How can one small protein suit a surface where positive and negative charges sit among polar groups and exposed aromatic rings? Covering a charge costs it its water, while leaving a ring uncovered wastes a chance to pack. That is the problem posed by this site on a bacterial mRNA interferase.

Target sequence: MRRGDLYLADLDPARPSEADKRRPVVIVSSDAMNRTVDRLGAGAVTVVPVTSNVTRIYDFQVLLPAEQTGLTQDSKAQAEQIRTISFSRLSAAPIGVVPPELMRRLDDALRLHLALT

Starting design, a 63-residue minibinder: DNYTDHDDDAYERFIDAMAEYKARNGRVTDRFDPADYGVSPADAARIVRWLGADQIREIAAQL

Predicted complex (target, then binder):
């Protein structure tokens, strides 16, 4: 598991997962933290949810084209919905990857949302 | 498989409604009513409860 990887995740703790209720997420926690979680098989990861609703893309969001990420549809990352979840809520395998150029845009969206320089 | 977020459409409609209100009125105020933009009262109540007034205000400022 690495920063920029796409996984399916169960983001609704009140509704135990059905497979069609999972959403794509981008891993945004540091690779140092991600290596520790991988080694332990447990812990927390920080993610940004992804939606296929691309009608509008706000400055705190990033377009994720299917052809660049391995997603089945053009999608967007919703940096304003950044959250920490249990590693156990991720799918066993990644479903795609966000390339470096789009990760730089996601970093900018996170800086905007979190008011960082 | 479709990776669509089934519950996220209500959230996005709420955000779109705030953006449209801000475009018409200059800023989002307490007179904003998501029902005027097709957001059901049940969906609006869930979103307000989930985000809270402060987070909604911060998103509105960034629109």

All structures and binding effects here are predictions, not measurements, and may be mistaken. Each candidate is compared with the working design, the best so far, and its edits carry forward only if it does better. Edited residues always belong to the binder.

## Candidate 1: Tyr11Lys

Q: Tyr11 lies in helix 1, and its partners are unknown because the starting design cannot be placed reliably on the target. Does Tyr11Lys compromise recognition?

A: Yes, predicted recognition is compromised. Placement stays uncertain, so no contact explains the loss.

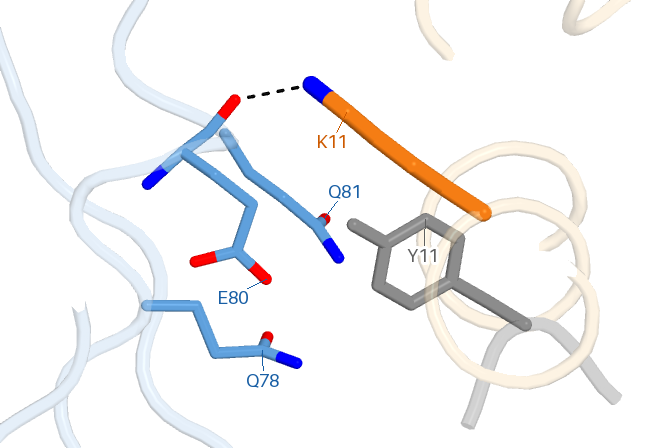
Tyr11Lys with target Gln78, Glu80 and Gln81, showing the old side chain in gray, the new in orange and target residues in blue. Throughout, dashed lines are the polar contacts of just the one model drawn; some don't hold up in repeat predictions, and the text doesn't count them.

## Candidate 2: Asp1Lys

Q: I would appreciate your view on Asp1, in the opening loop with no established partner: does Asp1Lys make the binder stick better?

A: No, predicted binding stays roughly where it was. Lys1 only grazes target Arg22, probably too lightly to matter.

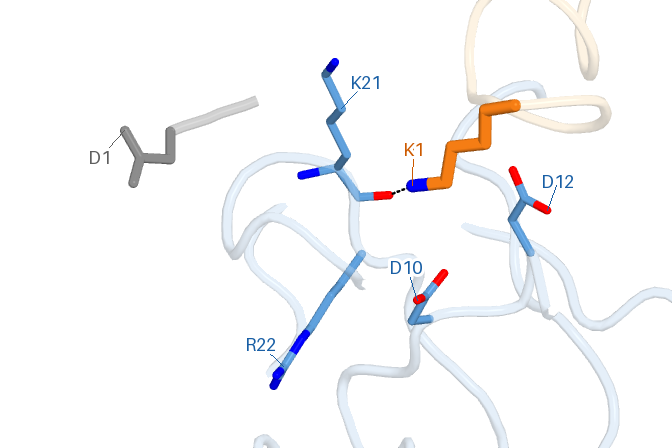
Asp1Lys with target Lys21 and Arg22, the old binder overlaid on the new pose.

## Candidate 3: Leu63Met

Q: Leu63 ends the chain, its contacts unresolved. Is Leu63Met beneficial, detrimental or neutral?

A: Neutral, by prediction. One flexible hydrophobic side chain replaces another, and the binder still finds no definite position.

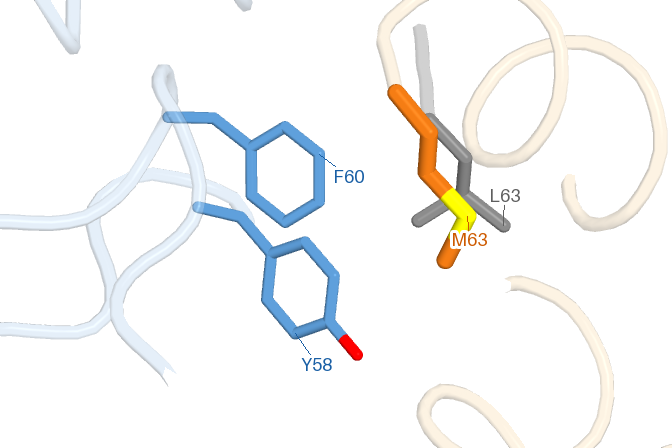
Leu63Met with target Tyr58 and Phe60.

## Candidate 4: Glu12Asn

Q: Glu12, in helix 1, has no assignable contacts. How does Glu12Asn affect the thermodynamic favourability of binding?

A: Computed favourability goes down. The lost charge or reach may matter, but there is no dependable pose to show how.

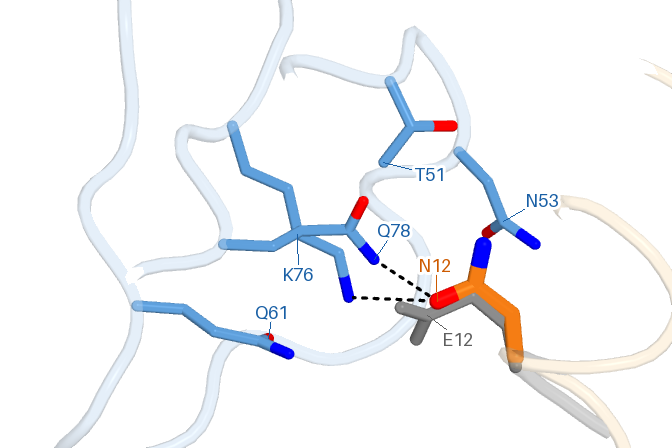
Glu12Asn with target Asn53, Lys76 and Gln78.

## Candidate 5: Asp5Thr+His6Arg

Q: Real talk: is Asp5Thr+His6Arg, at two helix 1 positions with unknown partners, bad news for binding?

A: No, the prediction is neutral news. The pair makes the helix more positive without settling the pose.

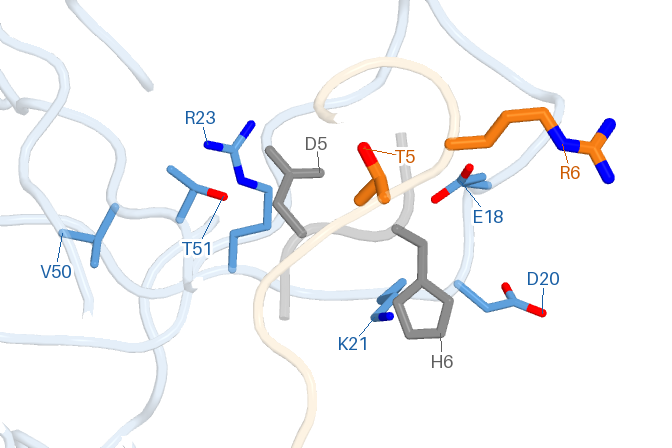
Asp5Thr+His6Arg with target Glu18, Asp20, Lys21 and Arg23.

## Candidate 6: Ala19Ile

Q: Ala19 sits further along helix 1, also without known contacts. Does Ala19Ile compromise recognition?

A: No, modelled recognition is essentially unaffected. The binder's position remains unclear, and the added bulk brings no evident benefit.

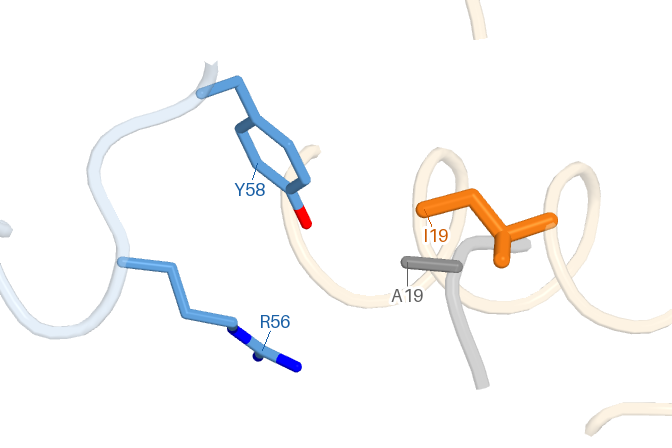
Ala19Ile with target Arg56 and Tyr58.

## Candidate 7: Gln62Asn

Q: Next in my panel is Gln62, at the end of helix 3, its partners undetermined. Does Gln62Asn make the binder stick better?

A: Yes, it improves predicted binding, and this becomes the working design. The binder now has a credible pose, with Asn62 resting against target Phe60 and Leu112. The same amide on a side chain one carbon shorter probably fits this spot more closely.

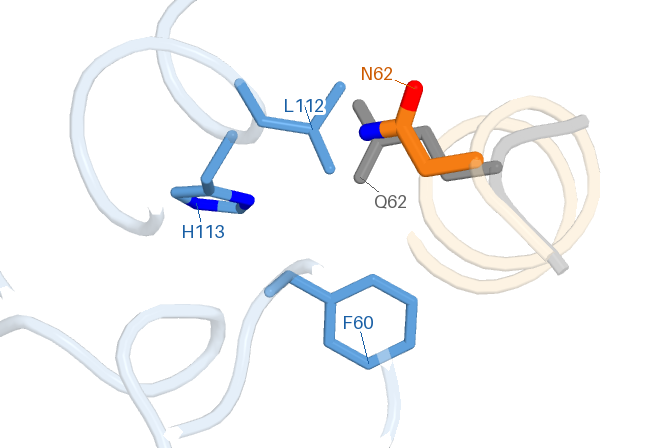
Gln62Asn with target Phe60, Leu112 and His113.

## Candidate 8: Asp9Pro+Glu12Lys

Q: In helix 1, Asp9 hydrogen-bonds to target Asn53. Glu12 also touches Asn53, hydrogen-bonds to target Gln61 and Gln78, and forms a salt bridge with target Lys76, though close to the target's acidic Glu80. Is Asp9Pro+Glu12Lys beneficial, detrimental or neutral?

A: Detrimental, with a large predicted loss and no reliable pose left. Proline may distort the helix, and lysine may repel target Lys76, but this candidate cannot separate the two effects.

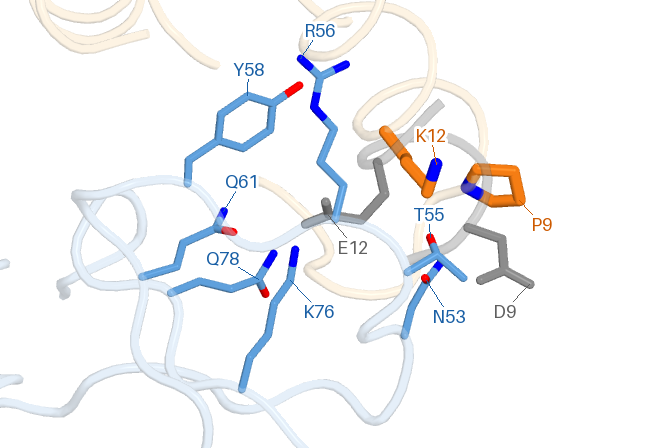
Asp9Pro+Glu12Lys with target Asn53, Gln61, Lys76 and Gln78.

## Candidate 9: Glu58Ala+Leu63Val

Q: Glu58, in helix 3, makes no lasting target contact, while Leu63 lies against target Tyr58 and Phe60. How does Glu58Ala+Leu63Val affect the favourability of binding?

A: It is predicted to go up, and both edits join the working design. Val63 keeps both aromatic partners, and binder Ile15 now reaches target Phe60. Compact valine may allow closer seating, and alanine may steady the helix, but neither can be credited alone.

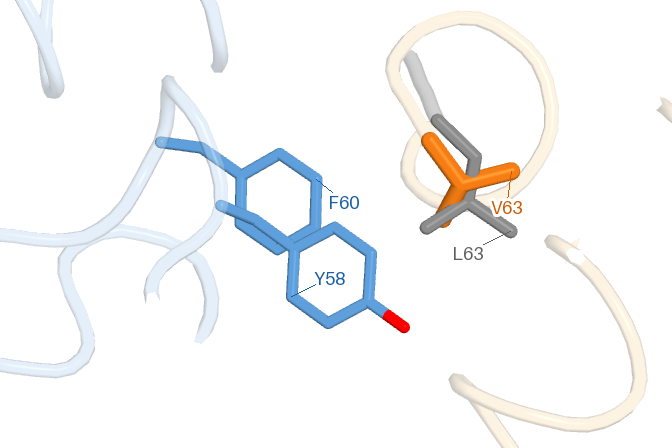
Leu63Val with target Tyr58 and Phe60.

## Candidate 10: His6Glu+Asn62Arg

Q: His6, in helix 1, has no regular target partner, and Asn62 touches target Phe60 and Leu112. Frankly, is His6Glu+Asn62Arg bad news?

A: Yes, predicted binding suffers. Arg62 keeps both partners and hydrogen-bonds to the Leu112 backbone. Binder Asp8 meets target Arg23, but binder Asp9 loses its hydrogen bond to target Asn53. Either edit might disturb the seating enough to outweigh the new contacts.

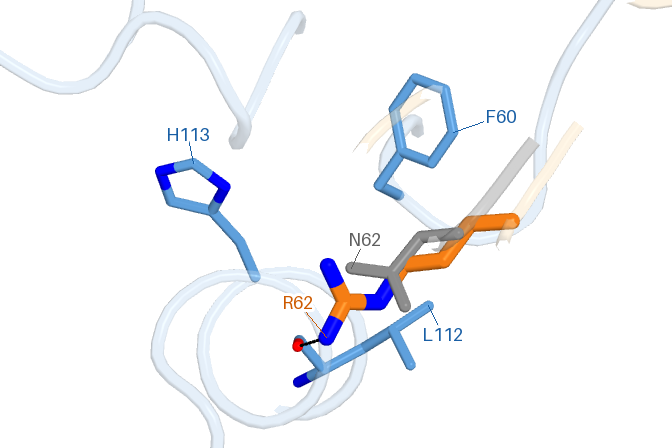
Asn62Arg with target Phe60, Leu112 and His113.

## Candidate 11: Asp1Leu

Q: Asp1 only brushes target Leu11 and Pro13. Does Asp1Leu compromise recognition?

A: No, predicted recognition is about the same. Leu1 finds no stable partner. With acidic, basic and hydrophobic residues faring alike, this position probably contributes little.

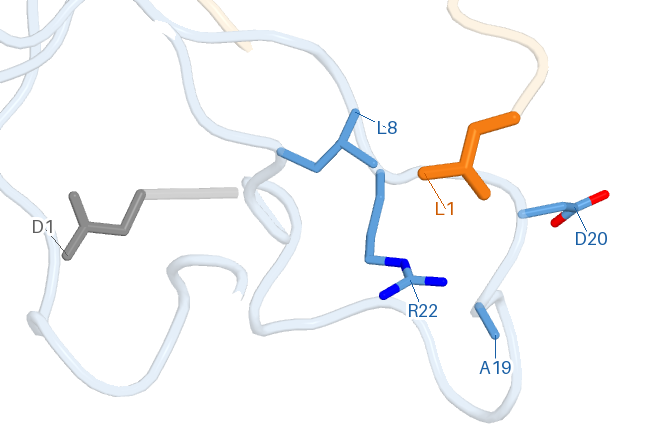
Asp1Leu with target Leu8, Ala19, Asp20 and Arg22, the old binder overlaid on the new pose.

## Candidate 12: Glu12Lys

Q: Glu12 engages target Asn53, Gln61, Lys76 and Gln78, with target Glu80 nearby. In your view, does Glu12Lys alone make the binder stick better?

A: No, it makes predicted binding worse. Lys12 still touches Asn53 and hydrogen-bonds to target Thr55, but the salt bridge and the bonds to both glutamines disappear. The pose shifts, giving the opening loop new contacts while binder Ile15 leaves target Phe60. Since asparagine also does worse here, the site seems to favor a long, acidic side chain despite Glu80.

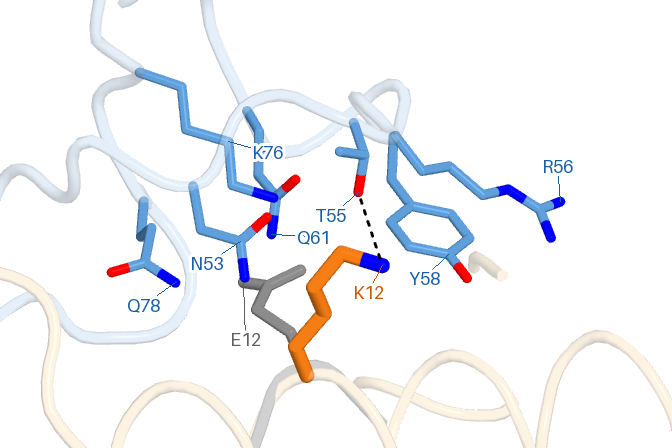
Glu12Lys with target Asn53, Thr55, Lys76 and Gln78.

## Candidate 13: Asn62Leu

Q: Asn62 sits against target Phe60 and Leu112. Which label suits Asn62Leu: beneficial, detrimental or neutral?

A: Detrimental, by prediction. Leu62 touches the same residues, so the contacts do not explain the drop. As glutamine also trails asparagine, both short length and polarity may count.

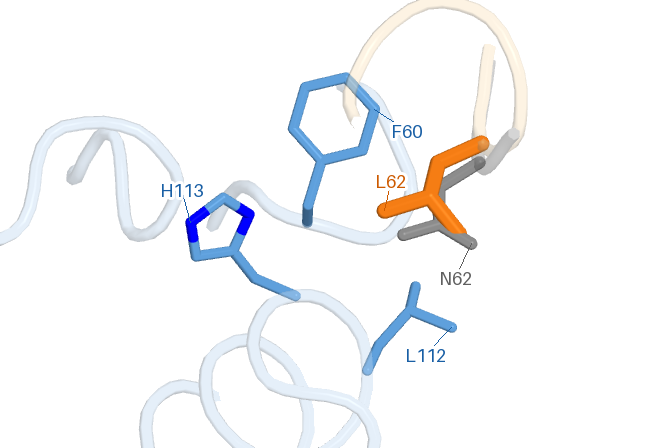
Asn62Leu with target Phe60, Leu112 and His113.

## Candidate 14: Asn62Ser+Val63Ile

Q: Between them, Asn62 and Val63 cover target Tyr58, Phe60 and Leu112. How does Asn62Ser+Val63Ile affect the favourability of binding?

A: Computed favourability goes down sharply. Ile63 keeps both rings, but Ser62 reaches only Phe60. The binder shifts, separating its Glu12 from target Gln61 and its Ile15 from Phe60. Serine may be too small, isoleucine too large, or both.

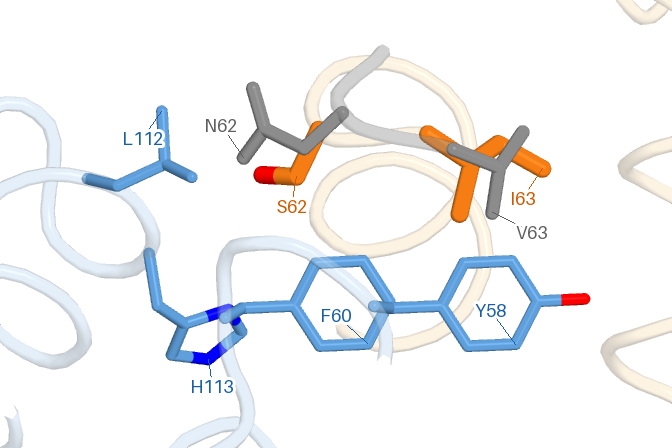
Asn62Ser+Val63Ile with target Tyr58, Phe60 and Leu112.

## Candidate 15: Asn2Ser

Q: Asn2, in the opening loop, just skims target Pro13. Real talk: is Asn2Ser bad news?

A: No, good news: predicted binding rises, and the edit is kept. In a shifted pose, Ser2 lightly touches target Ser52 and Gln73. Binder Tyr3 settles against target Pro24 and Thr51 and forms a backbone-to-backbone hydrogen bond with Ser52, so the benefit probably comes from repositioning the loop.

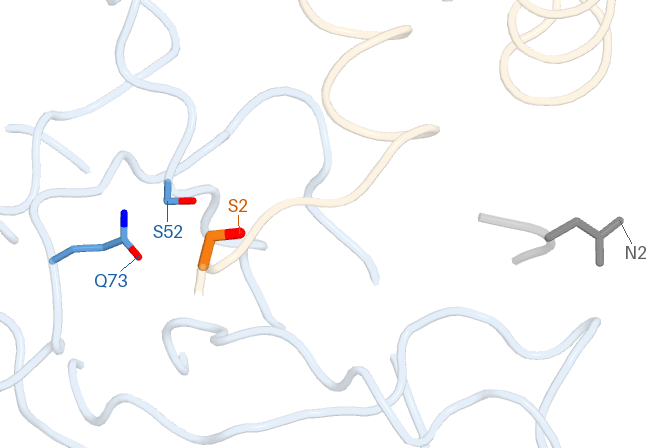
Asn2Ser with target Ser52 and Gln73, the old binder overlaid on the new pose.

## Candidate 16: Tyr3Ser+Ile59Lys

Q: Tyr3 nestles among target Pro24, Thr51, Ser52, Leu71 and Gln73, hydrogen-bonding to target Ser52 and Thr72. Ile59, in helix 3, contacts target Phe60 and Glu80. Does Tyr3Ser+Ile59Lys compromise recognition?

A: Yes, predicted recognition is severely compromised. Ser3 holds no contact, and Lys59 retains only a hydrogen bond to the Glu80 backbone. The pose moves, and binder Ile15 leaves Phe60. Lost packing is the likely cause, though each edit's share is unknown.

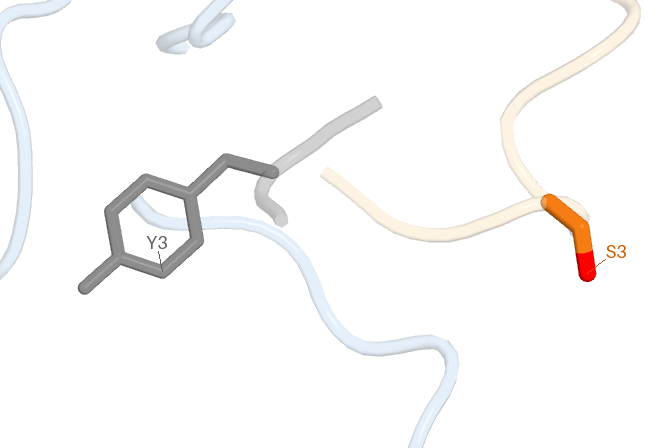
Tyr3Ser, the old binder overlaid on the new pose, with no target residue near enough to draw.

## Candidate 17: Tyr3Trp

Q: Tyr3 holds that same network around target Pro24, Ser52 and Thr72. I would value your opinion: does Tyr3Trp make the binder stick better?

A: Yes, it improves predicted binding and enters the working design. Trp3 trades that network for target Arg23, whose positive charge may suit a broad aromatic ring. As the pose shifts, binder Trp50 engages target Gln81 and Arg83, and binder Gln55 hydrogen-bonds to target His113. These gains apparently also outweigh binder Glu12 and Ile15 parting from target Gln61 and Phe60, respectively.

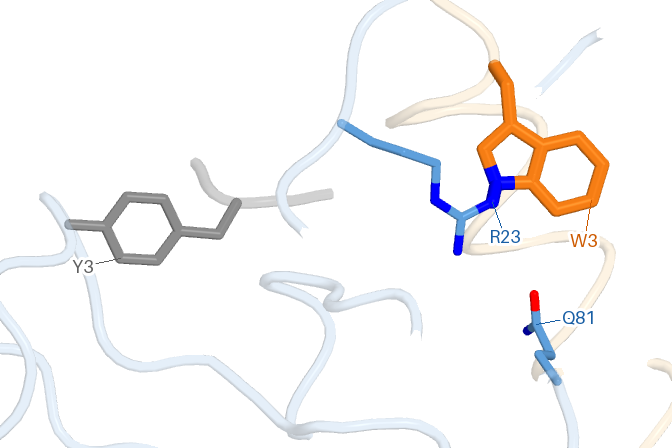
Tyr3Trp with target Arg23 and Gln81, the old binder overlaid on the new pose.

## Candidate 18: Val63Tyr

Q: Val63 leans on target Tyr58 and Phe60. Is Val63Tyr beneficial, detrimental or neutral?

A: Strongly detrimental, by prediction. Tyr63 touches both rings and target Asp59, but binder Asn62 loses Phe60. The bulky ring probably crowds its neighbour out.

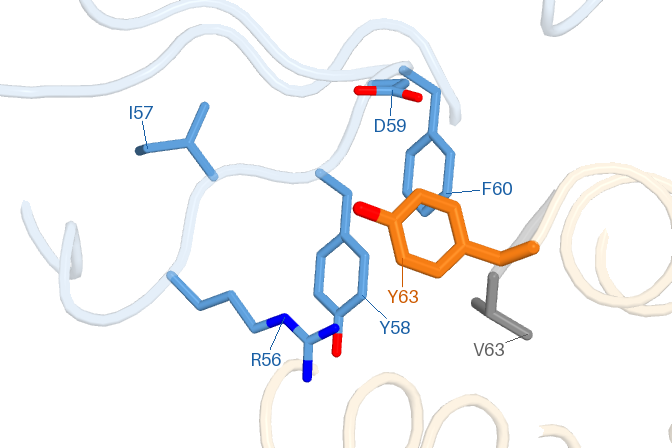
Val63Tyr with target Tyr58, Asp59 and Phe60.

## What this target wants

The best design carries Asn2Ser+Tyr3Trp+Glu58Ala+Gln62Asn+Leu63Val. It is candidate 17, predicted to bind far better than the start, with a confidently modelled interface.

Its sequence: DSWTDHDDDAYERFIDAMAEYKARNGRVTDRFDPADYGVSPADAARIVRWLGADQIRAIAANV

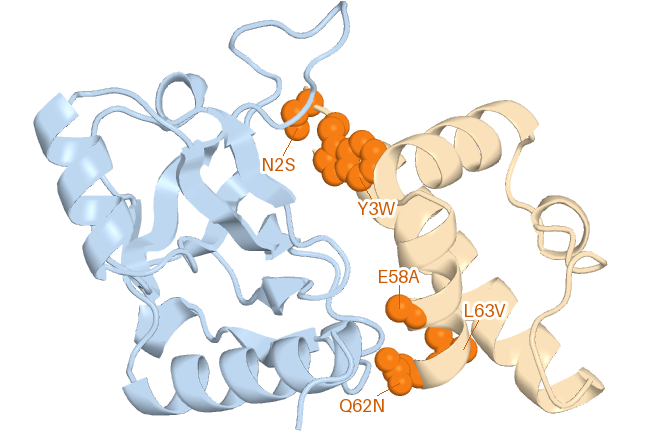
The whole final complex, target pale blue and binder pale orange, with side chains that differ from the start as orange spheres.

The predictions favor acidic side chains along helix 1. Binder Glu12 pairs with target Lys76 and hydrogen-bonds to target Gln78, while binder Asp8, Asp9 and Asp16 meet target Arg23, Asn53 and Tyr58, respectively. At binder position 11, tyrosine is preferred to lysine and lies against target Glu80 and Gln81.

Around target Tyr58 and Phe60, they favor modestly sized nonpolar residues: binder Ile15, Ala19, Ile59 and Val63. Position 62 does best with asparagine, which in the final model both touches Phe60 and hydrogen-bonds to the backbone of target Leu112. Large aromatics suit the target's arginines, with binder Trp3 on Arg23 and Trp50 on Arg83, and binder Gln55 adds a polar link to target His113.

The predictions disfavor lysine or asparagine at binder position 12, leucine or glutamine at 62, and tyrosine at 63. Proline at 9, serine at 3, lysine at 59 and serine or arginine at 62 are suspect, but appear only in paired edits. Position 1 seems tolerant. An added contact is no guarantee of better predicted binding, so each edit is best judged across the whole interface.